# A nanobody against a bacterial cache domain

The site on this bacterial cache domain-containing protein posed a mixed chemical problem. Aromatic side chains on its strands lay beside loops bearing charged and polar groups, so a binder had to cover greasy surface without leaving polar atoms stripped of water and unpaired.

Target sequence: MNKAADLINRKGKEAFQEFRVKGSEWFHGTTYLFVYDMNSKVLLNPAFPAREGTMVTGQKDANGKLFHDALIETAADKGSGWVDYMFPKPGQSTPSHKWTYVKSVKIDGEAGLVGSGFYPD

Starting nanobody (VHH): QVQLQESGGGLVQAGGSLRLSCVASGRTFDLEYFVWFRQAPGKERKFVAAIREESAAYAESVKGRFTISRDNAKNTVHLQMNSLKPEDTAVYYCHSTAGFGRYDYWGKGTQVTVSS

Backbone model:
């Protein structure tokens, strides 16, 4: 996580090209990086590319949790932390329990977050 | 080139406490987070707690009773287990990863047995 955040802080959106490469250190199995700005816009999601550019404010997981908002609040208020929620594994549509760690970053001078998680089952 | 070694398991009566340790050795500078899992006989491995930097996450079944902590100077992660119950009986495994799961490291486990 620190290496990814450092790349984003130094290179901005240019860092995203590396994060999209399947089989790389950044995208492996069910592990990938995602990036939001602080206005709830998805800037990067290589596992679910159709989500990029969408606004996610107010969206709920399968249990009714406002998890995108929780991720943004955690990064904004604490700088980093864990959030759990229901989300599909890459290539699947059925939600699974996920623990995500988010960290605040600057993306070309603007506030955002980078996240990655794991599915504990 | 990373080895994880658990210690601190044992037999304890219900309501008691144990402190597990996981010492990482070898090329540890890329290890960003640690996870404790546990596995009861004949059951699937279950998530217990995770720590990354100063932030911790807990399974609901252990929240408020267990505390995960990290000593970066000693490359050691601890699991303080309080108010132990018979259902906490399991082998506890330390896990860490590098390269976003590309390199998985597991300890051999330490047995925790909680008598009623």
């Amino acid at each position: 996580m620190n290496k990814a955040a450092d790349l984003i802080n130094r290179k901005g959106k240019e860092a995203f090209q590396e994060f999209r490469v399947k089989g790389s250190e950044w995208f492996h199995g069910t592990t990938y990086l995602f990036v939001y700005d602080m206005n709830s816009k998805v800037l990067l999601n290589p596992a679910f590319p159709a989500r990029e550019g969408t606004m996610v404010t107010g969206q709920k997981d399968a249990n009714g949790k406002l998890f995108h908002d929780a991720l943004i609040e955690t990064a904004a208020d604490k700088g980093s932390g864990w959030v759990d929620y229901m989300f599909p594994k890459p290539g699947q549509s059925t939600p699974s329990h996920k623990w995500t760690y988010v960290k605040s970053v600057k993306i070309d001078g603007e506030a955002g977050l980078v996240g990655s998680g794991f599915y504990p089952d | 080139q990373v080895q994880l070694q658990e210690s601190g398991g044992g037999l304890v009566q219900a309501g008691g406490s144990l402190r597990l340790s996981c010492v990482a050795s070898g090329r540890t500078f890329d290890l960003e987070y640690f996870v404790w899992f546990r596995q009861a006989p004949g059951k699937e491995r279950k998530f217990v707690a995770a720590i990354r930097e100063e932030s911790a996450a807990y399974a609901e079944s252990v929240k408020g009773r267990f505390t995960i902590s990290r000593d970066n100077a000693k490359n050691t992660v601890h699991l303080q287990m309080n108010s132990l119950k018979p259902e906490d009986t399991a082998v506890y495994y330390c896990h860490s990863t590098a390269g976003f799961g590309r390199y998985d490291y597991w300890g051999k486990g330490t047995q925790v047995t909680v008598s009623s």

Residues are numbered sequentially along each chain, with no antibody scheme. All structures and binding outcomes here came from computer prediction, and none was measured. Each mutant was made from the baseline, the best design up to that point, and compared with it.

## CDR3, CDR1 and the target's loops

The p.Phe100Leu mutant was predicted to impair binding. In the starting design, this CDR3 phenylalanine lay against target Glu25, Trp26, Thr31 and Leu33. With leucine, the nanobody could not be placed reliably, so there were no new contacts to read. Leucine is hydrophobic too, but may have covered less of the patch than a flat ring.

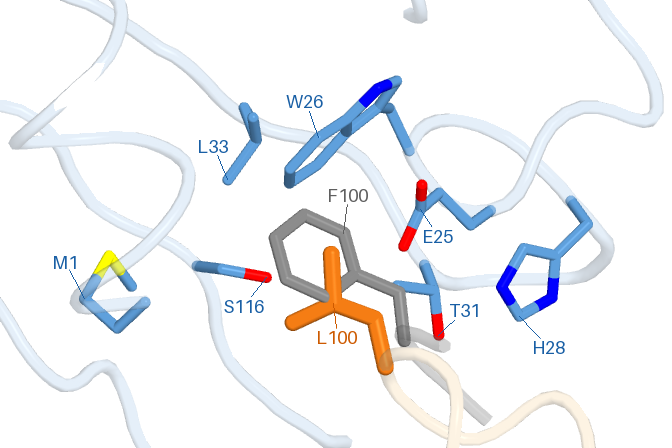
The p.Phe100Leu change near target Glu25, Trp26, Thr31 and Leu33, with the old side chain gray, the new one orange and target residues blue. These views use one predicted model apiece and draw its polar contacts as dashes; the discussion ignores those that don't recur across predictions.

For p.Phe100Gly, the prediction was also impaired binding. Glycine removed the side chain entirely, and no dependable binding arrangement emerged. The starting interface apparently relied on the ring's packing.

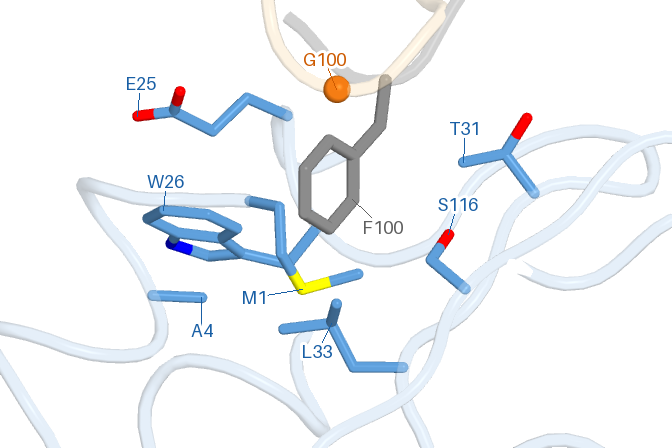
The p.Phe100Gly change beside target Glu25, Trp26, Thr31 and Leu33.

Combining p.Arg52Lys/p.Phe100Ser was predicted to impair binding. Arg52, in CDR2, had rested on target Met1, Trp82 and Tyr101. Lysine kept its charge, while serine replaced the CDR3 ring with a small polar group. The complex became uncertain, and neither change could be blamed separately.

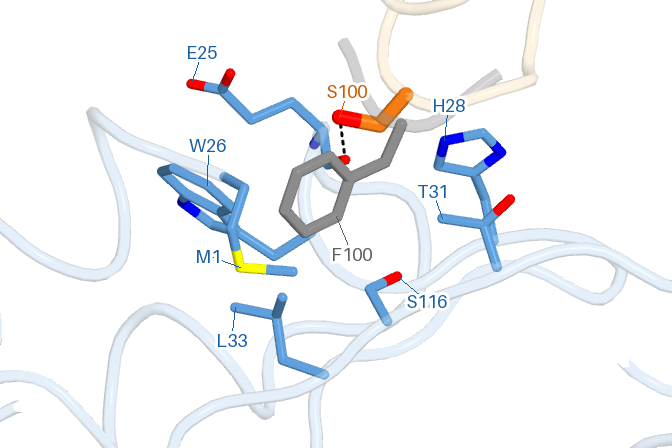
The p.Phe100Ser change near target Trp26, Thr31 and Leu33.

Impaired binding was predicted for p.Arg102Ser. This CDR3 arginine had hydrogen-bonded to the backbone of target Gly23 and Ser24, and met target His28 through both packing and its own backbone. Serine was probably too short to reach along that loop, though the mutant gave no trustworthy geometry to check.

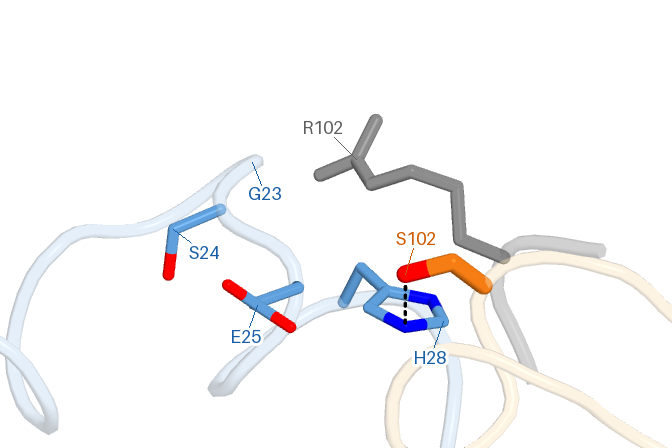
The p.Arg102Ser change with target Gly23, Ser24, Glu25 and His28.

In CDR1, p.Glu32Ala was predicted to impair binding as well. Glu32 had made no consistent contact with the target, yet the alanine mutant could not be positioned with confidence. The contacts did not explain this.

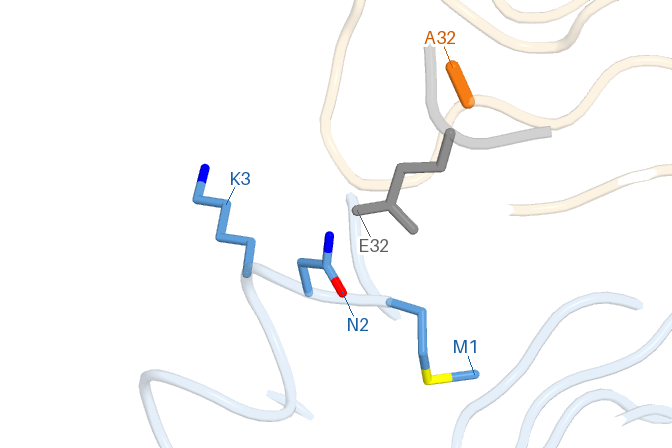
The p.Glu32Ala mutant laid onto the earlier design's pose, near target Met1, Asn2 and Lys3.

## CDR2 and the strand around Trp82

The CDR2 pair p.Arg52Ser/p.Tyr58Phe was predicted to impair binding. It removed the long side chain lying on target Met1, Trp82 and Tyr101, along with the hydroxyl of a tyrosine that only grazed target Trp99. No reliable complex resulted, and the two effects could not be separated.

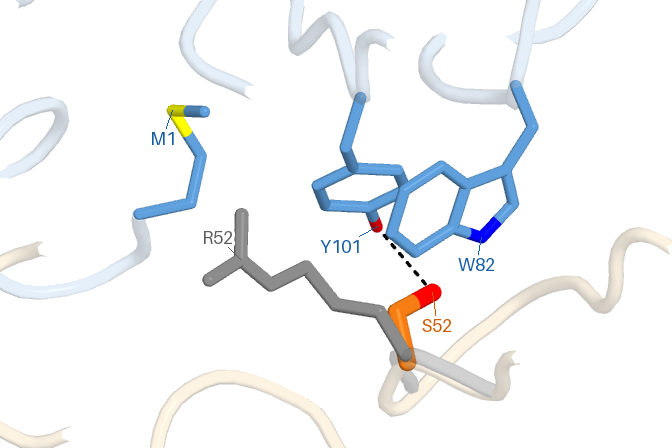
The p.Arg52Ser change beside target Met1, Trp82 and Tyr101.

On its own, p.Arg52Ala was predicted to improve binding and became the baseline. Alanine gave up target Met1 but still packed against Trp82 and Tyr101. Binder Tyr33 and Ala50 now reached target Trp82, and binder Val35 reached target Phe118, although binder Arg102 lost its hydrogen bond to target Ser24.

Removing a bulky, charged group probably let the neighbouring residues settle onto the aromatic surface. Serine is small too, but its hydroxyl may have suited that surface less well, and it had come with a second change.

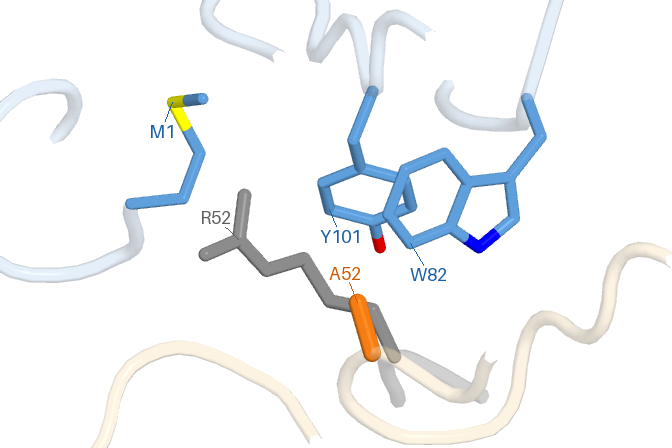
The p.Arg52Ala change with target Met1, Trp82 and Tyr101.

Next, p.Ala50Val was predicted to improve binding and was carried forward. This CDR2 position touched target Trp82 and Phe118 both before and after, so the likely benefit was that valine's extra methyl groups filled the space by those rings more completely. Binder Phe100 also gained a backbone hydrogen bond to target Thr31.

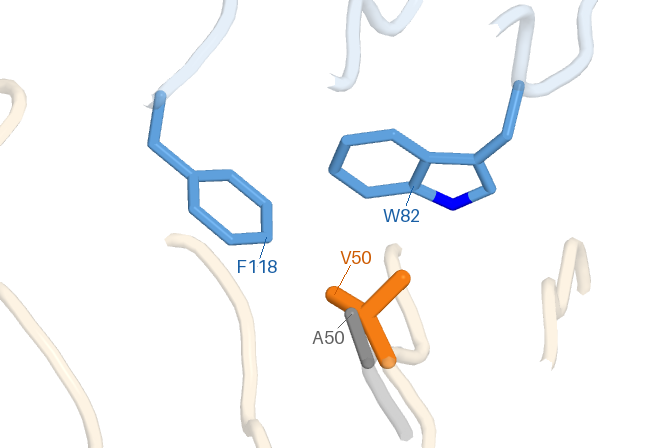
The p.Ala50Val change against target Trp82 and Phe118.

The same substitution further along CDR2, p.Ala56Val, left predicted binding essentially unchanged and was not kept. Both side chains only brushed target Trp82, suggesting that the added bulk had little to press against.

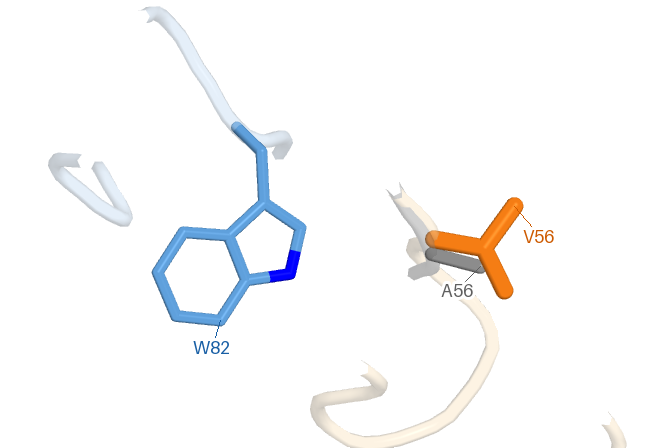
The p.Ala56Val change near target Trp82.

With p.Ser55Leu, the model predicted impaired binding. Serine had packed on target Tyr101 and hydrogen-bonded through its backbone to target Trp82. Leucine kept both interactions and added contact with target Ser80, so no lost contact accounted for the result. A large nonpolar group may have been a poor neighbour for the hydroxyls of target Ser80 and Tyr101.

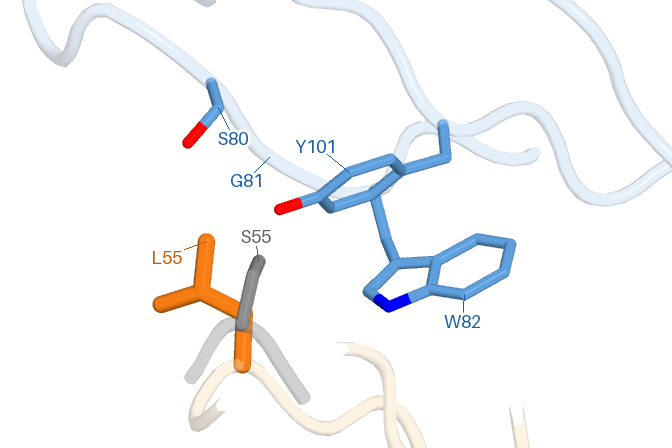
The p.Ser55Leu change among target Ser80, Gly81, Trp82 and Tyr101.

The p.Ala57Gly change was predicted to improve binding and joined the baseline. Alanine had packed against target Trp82 and Trp99, which glycine hardly touched, but the side chain of binder Ser55 gained a hydrogen bond to the backbone of target Trp82. Losing the methyl group, or gaining backbone freedom, may have let CDR2 lie better along the strand.

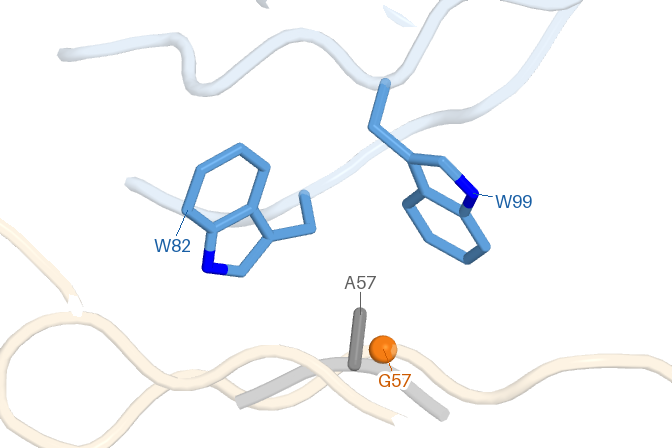
The p.Ala57Gly change beside target Trp82 and Trp99.

Predicted binding stayed about level with p.Tyr58Leu, which was set aside. Either residue made only glancing contact with target Trp99. The salt bridge from binder Glu53 to target Lys103 disappeared without evident cost, hinting that it contributed little.

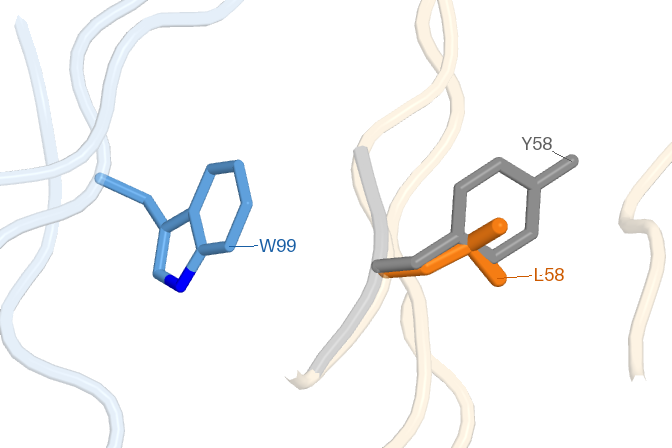
The p.Tyr58Leu change near target Trp99.

## CDR3 and the interface rim

Tried on the baseline now carrying Val50, Ala52 and Gly57, p.Phe100Gly made no appreciable difference to predicted binding, and phenylalanine stayed. The ring had packed on target Glu25, Trp26, Thr31, Leu33 and Ser116, with a backbone hydrogen bond to His28. Glycine made just a backbone hydrogen bond to target Thr31.

The same change had been harmful in the starting design. The remodelled CDR2 probably now held the nanobody well enough for the ring to be dispensable.

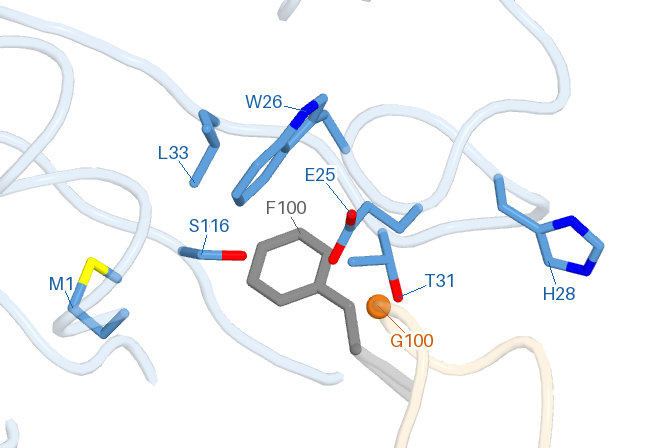
The p.Phe100Gly change with target Glu25, Trp26, His28, Thr31, Leu33 and Ser116.

Back in CDR2, p.Tyr58Phe was neutral for predicted binding and was not adopted. Both rings merely skimmed target Trp99. This cast suspicion on serine in the earlier p.Arg52Ser/p.Tyr58Phe mutant, although the different baseline left that unproven.

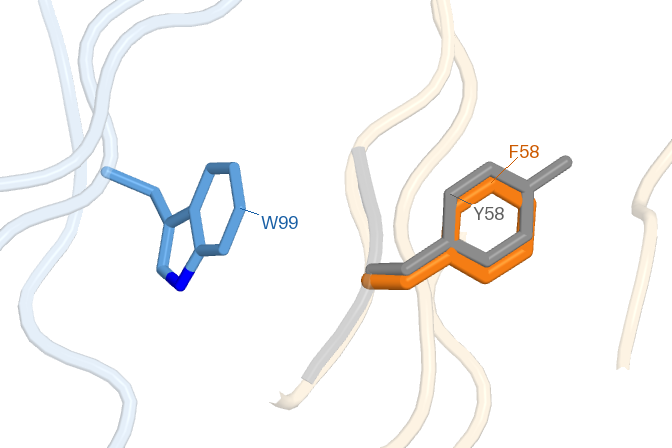
The p.Tyr58Phe change beside target Trp99.

Nor did p.Gly99Ala in CDR3 shift predicted binding much, so the baseline stood. Glycine had marginal contact with target His28, and alanine with Glu25 and His28. There seemed to be room for a methyl group but little for it to do.

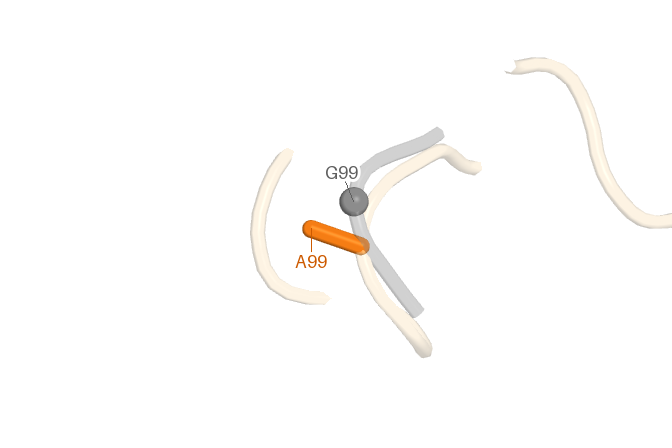
The p.Gly99Ala change, with no target residue close enough to be drawn.

## The aromatic patch at Trp82 and Phe118

The reversion p.Val50Ala was predicted to impair binding severely. Valine had by now been packing against target Trp82, Trp99 and Phe118, whereas alanine reached only Trp82. Binder Ser55 also lost its hydrogen bond to that tryptophan's backbone. Valine therefore seemed both to fill a hydrophobic space and to support the seating of CDR2.

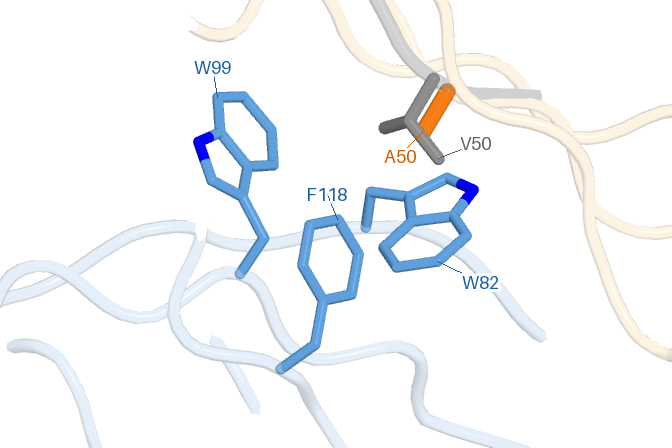
The p.Val50Ala change among target Trp82, Trp99 and Phe118.

A large impairment of binding was predicted for p.Tyr33Glu/p.Tyr58Thr. Tyr33, in CDR1, had lain against target Trp82 and Phe118, while glutamate scarcely reached Trp82. Position 58 stayed at the fringe of target Trp99. Trading a ring for a charge beside aromatic residues was the likelier cause, since position 58 had tolerated other substitutions, but neither change was tested alone.

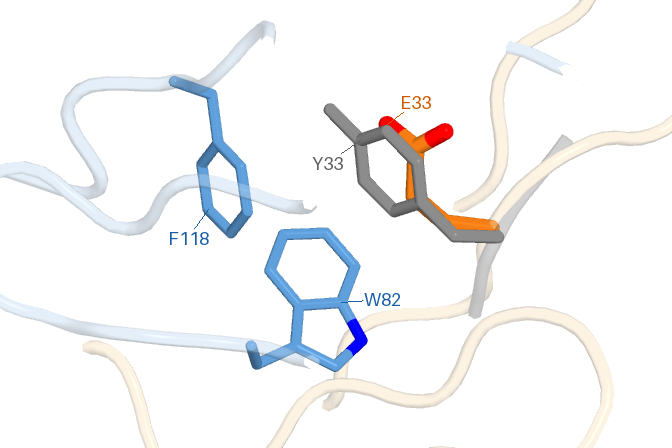
The p.Tyr33Glu change near target Trp82 and Phe118.

## The polar edge around Tyr101

Shortening a CDR2 acid with p.Glu53Asp left predicted binding much as it was, and glutamate was retained. It had hydrogen-bonded to target Asn2 and formed a salt bridge with Lys103, whereas aspartate hydrogen-bonded to target Tyr101. One set of polar partners apparently served about as well as the other.

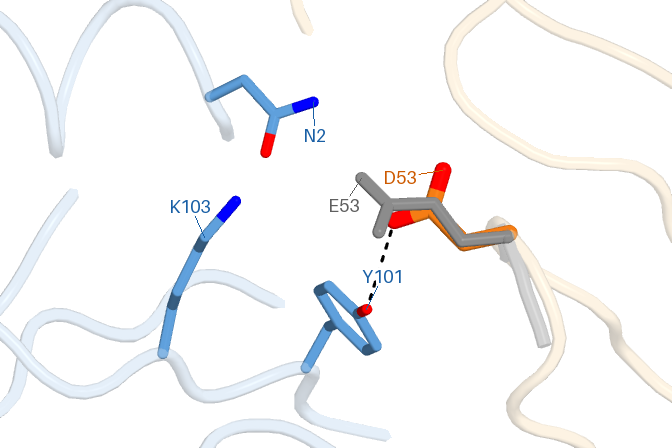
The p.Glu53Asp change with target Asn2, Tyr101 and Lys103.

The double mutant p.Ser55Asp/p.Arg102Leu was predicted to improve binding and became the baseline. Aspartate gave up serine's side-chain bond to the backbone of target Trp82 but kept the one made by its own backbone. It also hydrogen-bonded to target Ser80 and Tyr101 and packed against both and Gly81. In CDR3, leucine lay on target Glu25 and His28, as arginine had.

A carboxylate is a good acceptor for hydroxyl groups, which could explain why aspartate suited a spot where leucine had not. Still, the changes came together, so the gain could not be assigned to either.

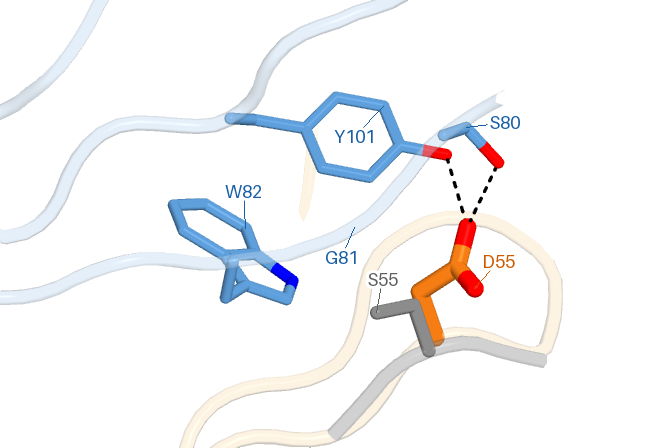
The p.Ser55Asp change among target Ser80, Gly81, Trp82 and Tyr101.

## The whole interface

The best design overall carried p.Ala50Val/p.Arg52Ala/p.Ser55Asp/p.Ala57Gly/p.Arg102Leu. It was predicted to bind far better than the starting nanobody, with a confidently modelled interface.

Final sequence: QVQLQESGGGLVQAGGSLRLSCVASGRTFDLEYFVWFRQAPGKERKFVAVIAEEDAGYAESVKGRFTISRDNAKNTVHLQMNSLKPEDTAVYYCHSTAGFGLYDYWGKGTQVTVSS

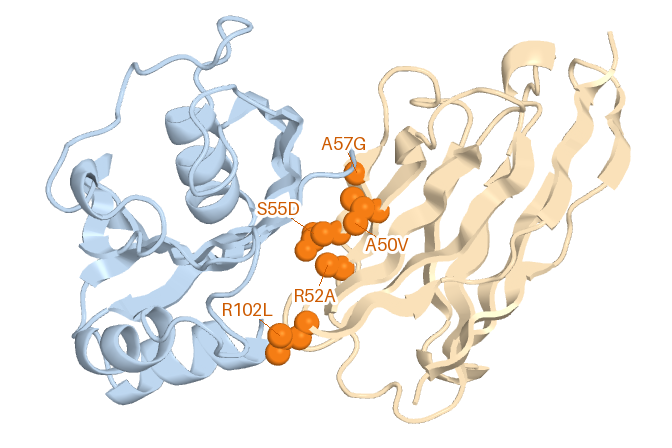
The whole final complex, with the target pale blue, the binder pale orange and side chains that differ from the start as orange spheres.

Above all, the predictions favored close nonpolar packing on target Trp82 and Phe118. That meant valine at binder position 50, a small alanine at 52 beside target Trp82 and Tyr101, and glycine at 57, with Tyr33 retained. Binder Val35, Phe37 and Phe47 extended the contact over target Trp99, Phe118 and Pro120, but were never varied.

At the edge, the favored design offered hydrogen-bond acceptors: Asp55 for target Ser80 and Tyr101, and an acid at 53, where either length served. In CDR3, Phe100 covered target Trp26 and Leu33, though it mattered less once CDR2 was remodelled. Position 102 packed on target Glu25 and His28 with either arginine or leucine. Binder positions 56, 58 and 99 were indifferent to the single changes tried.

The predictions argued against shrinking Val50, placing arginine at 52 or leucine at 55, and probably against putting a charge at 33. In the starting design they also disfavored trimming Phe100, Arg102 or Glu32, the last of which hydrogen-bonded to the backbone of target Met1 in the final model.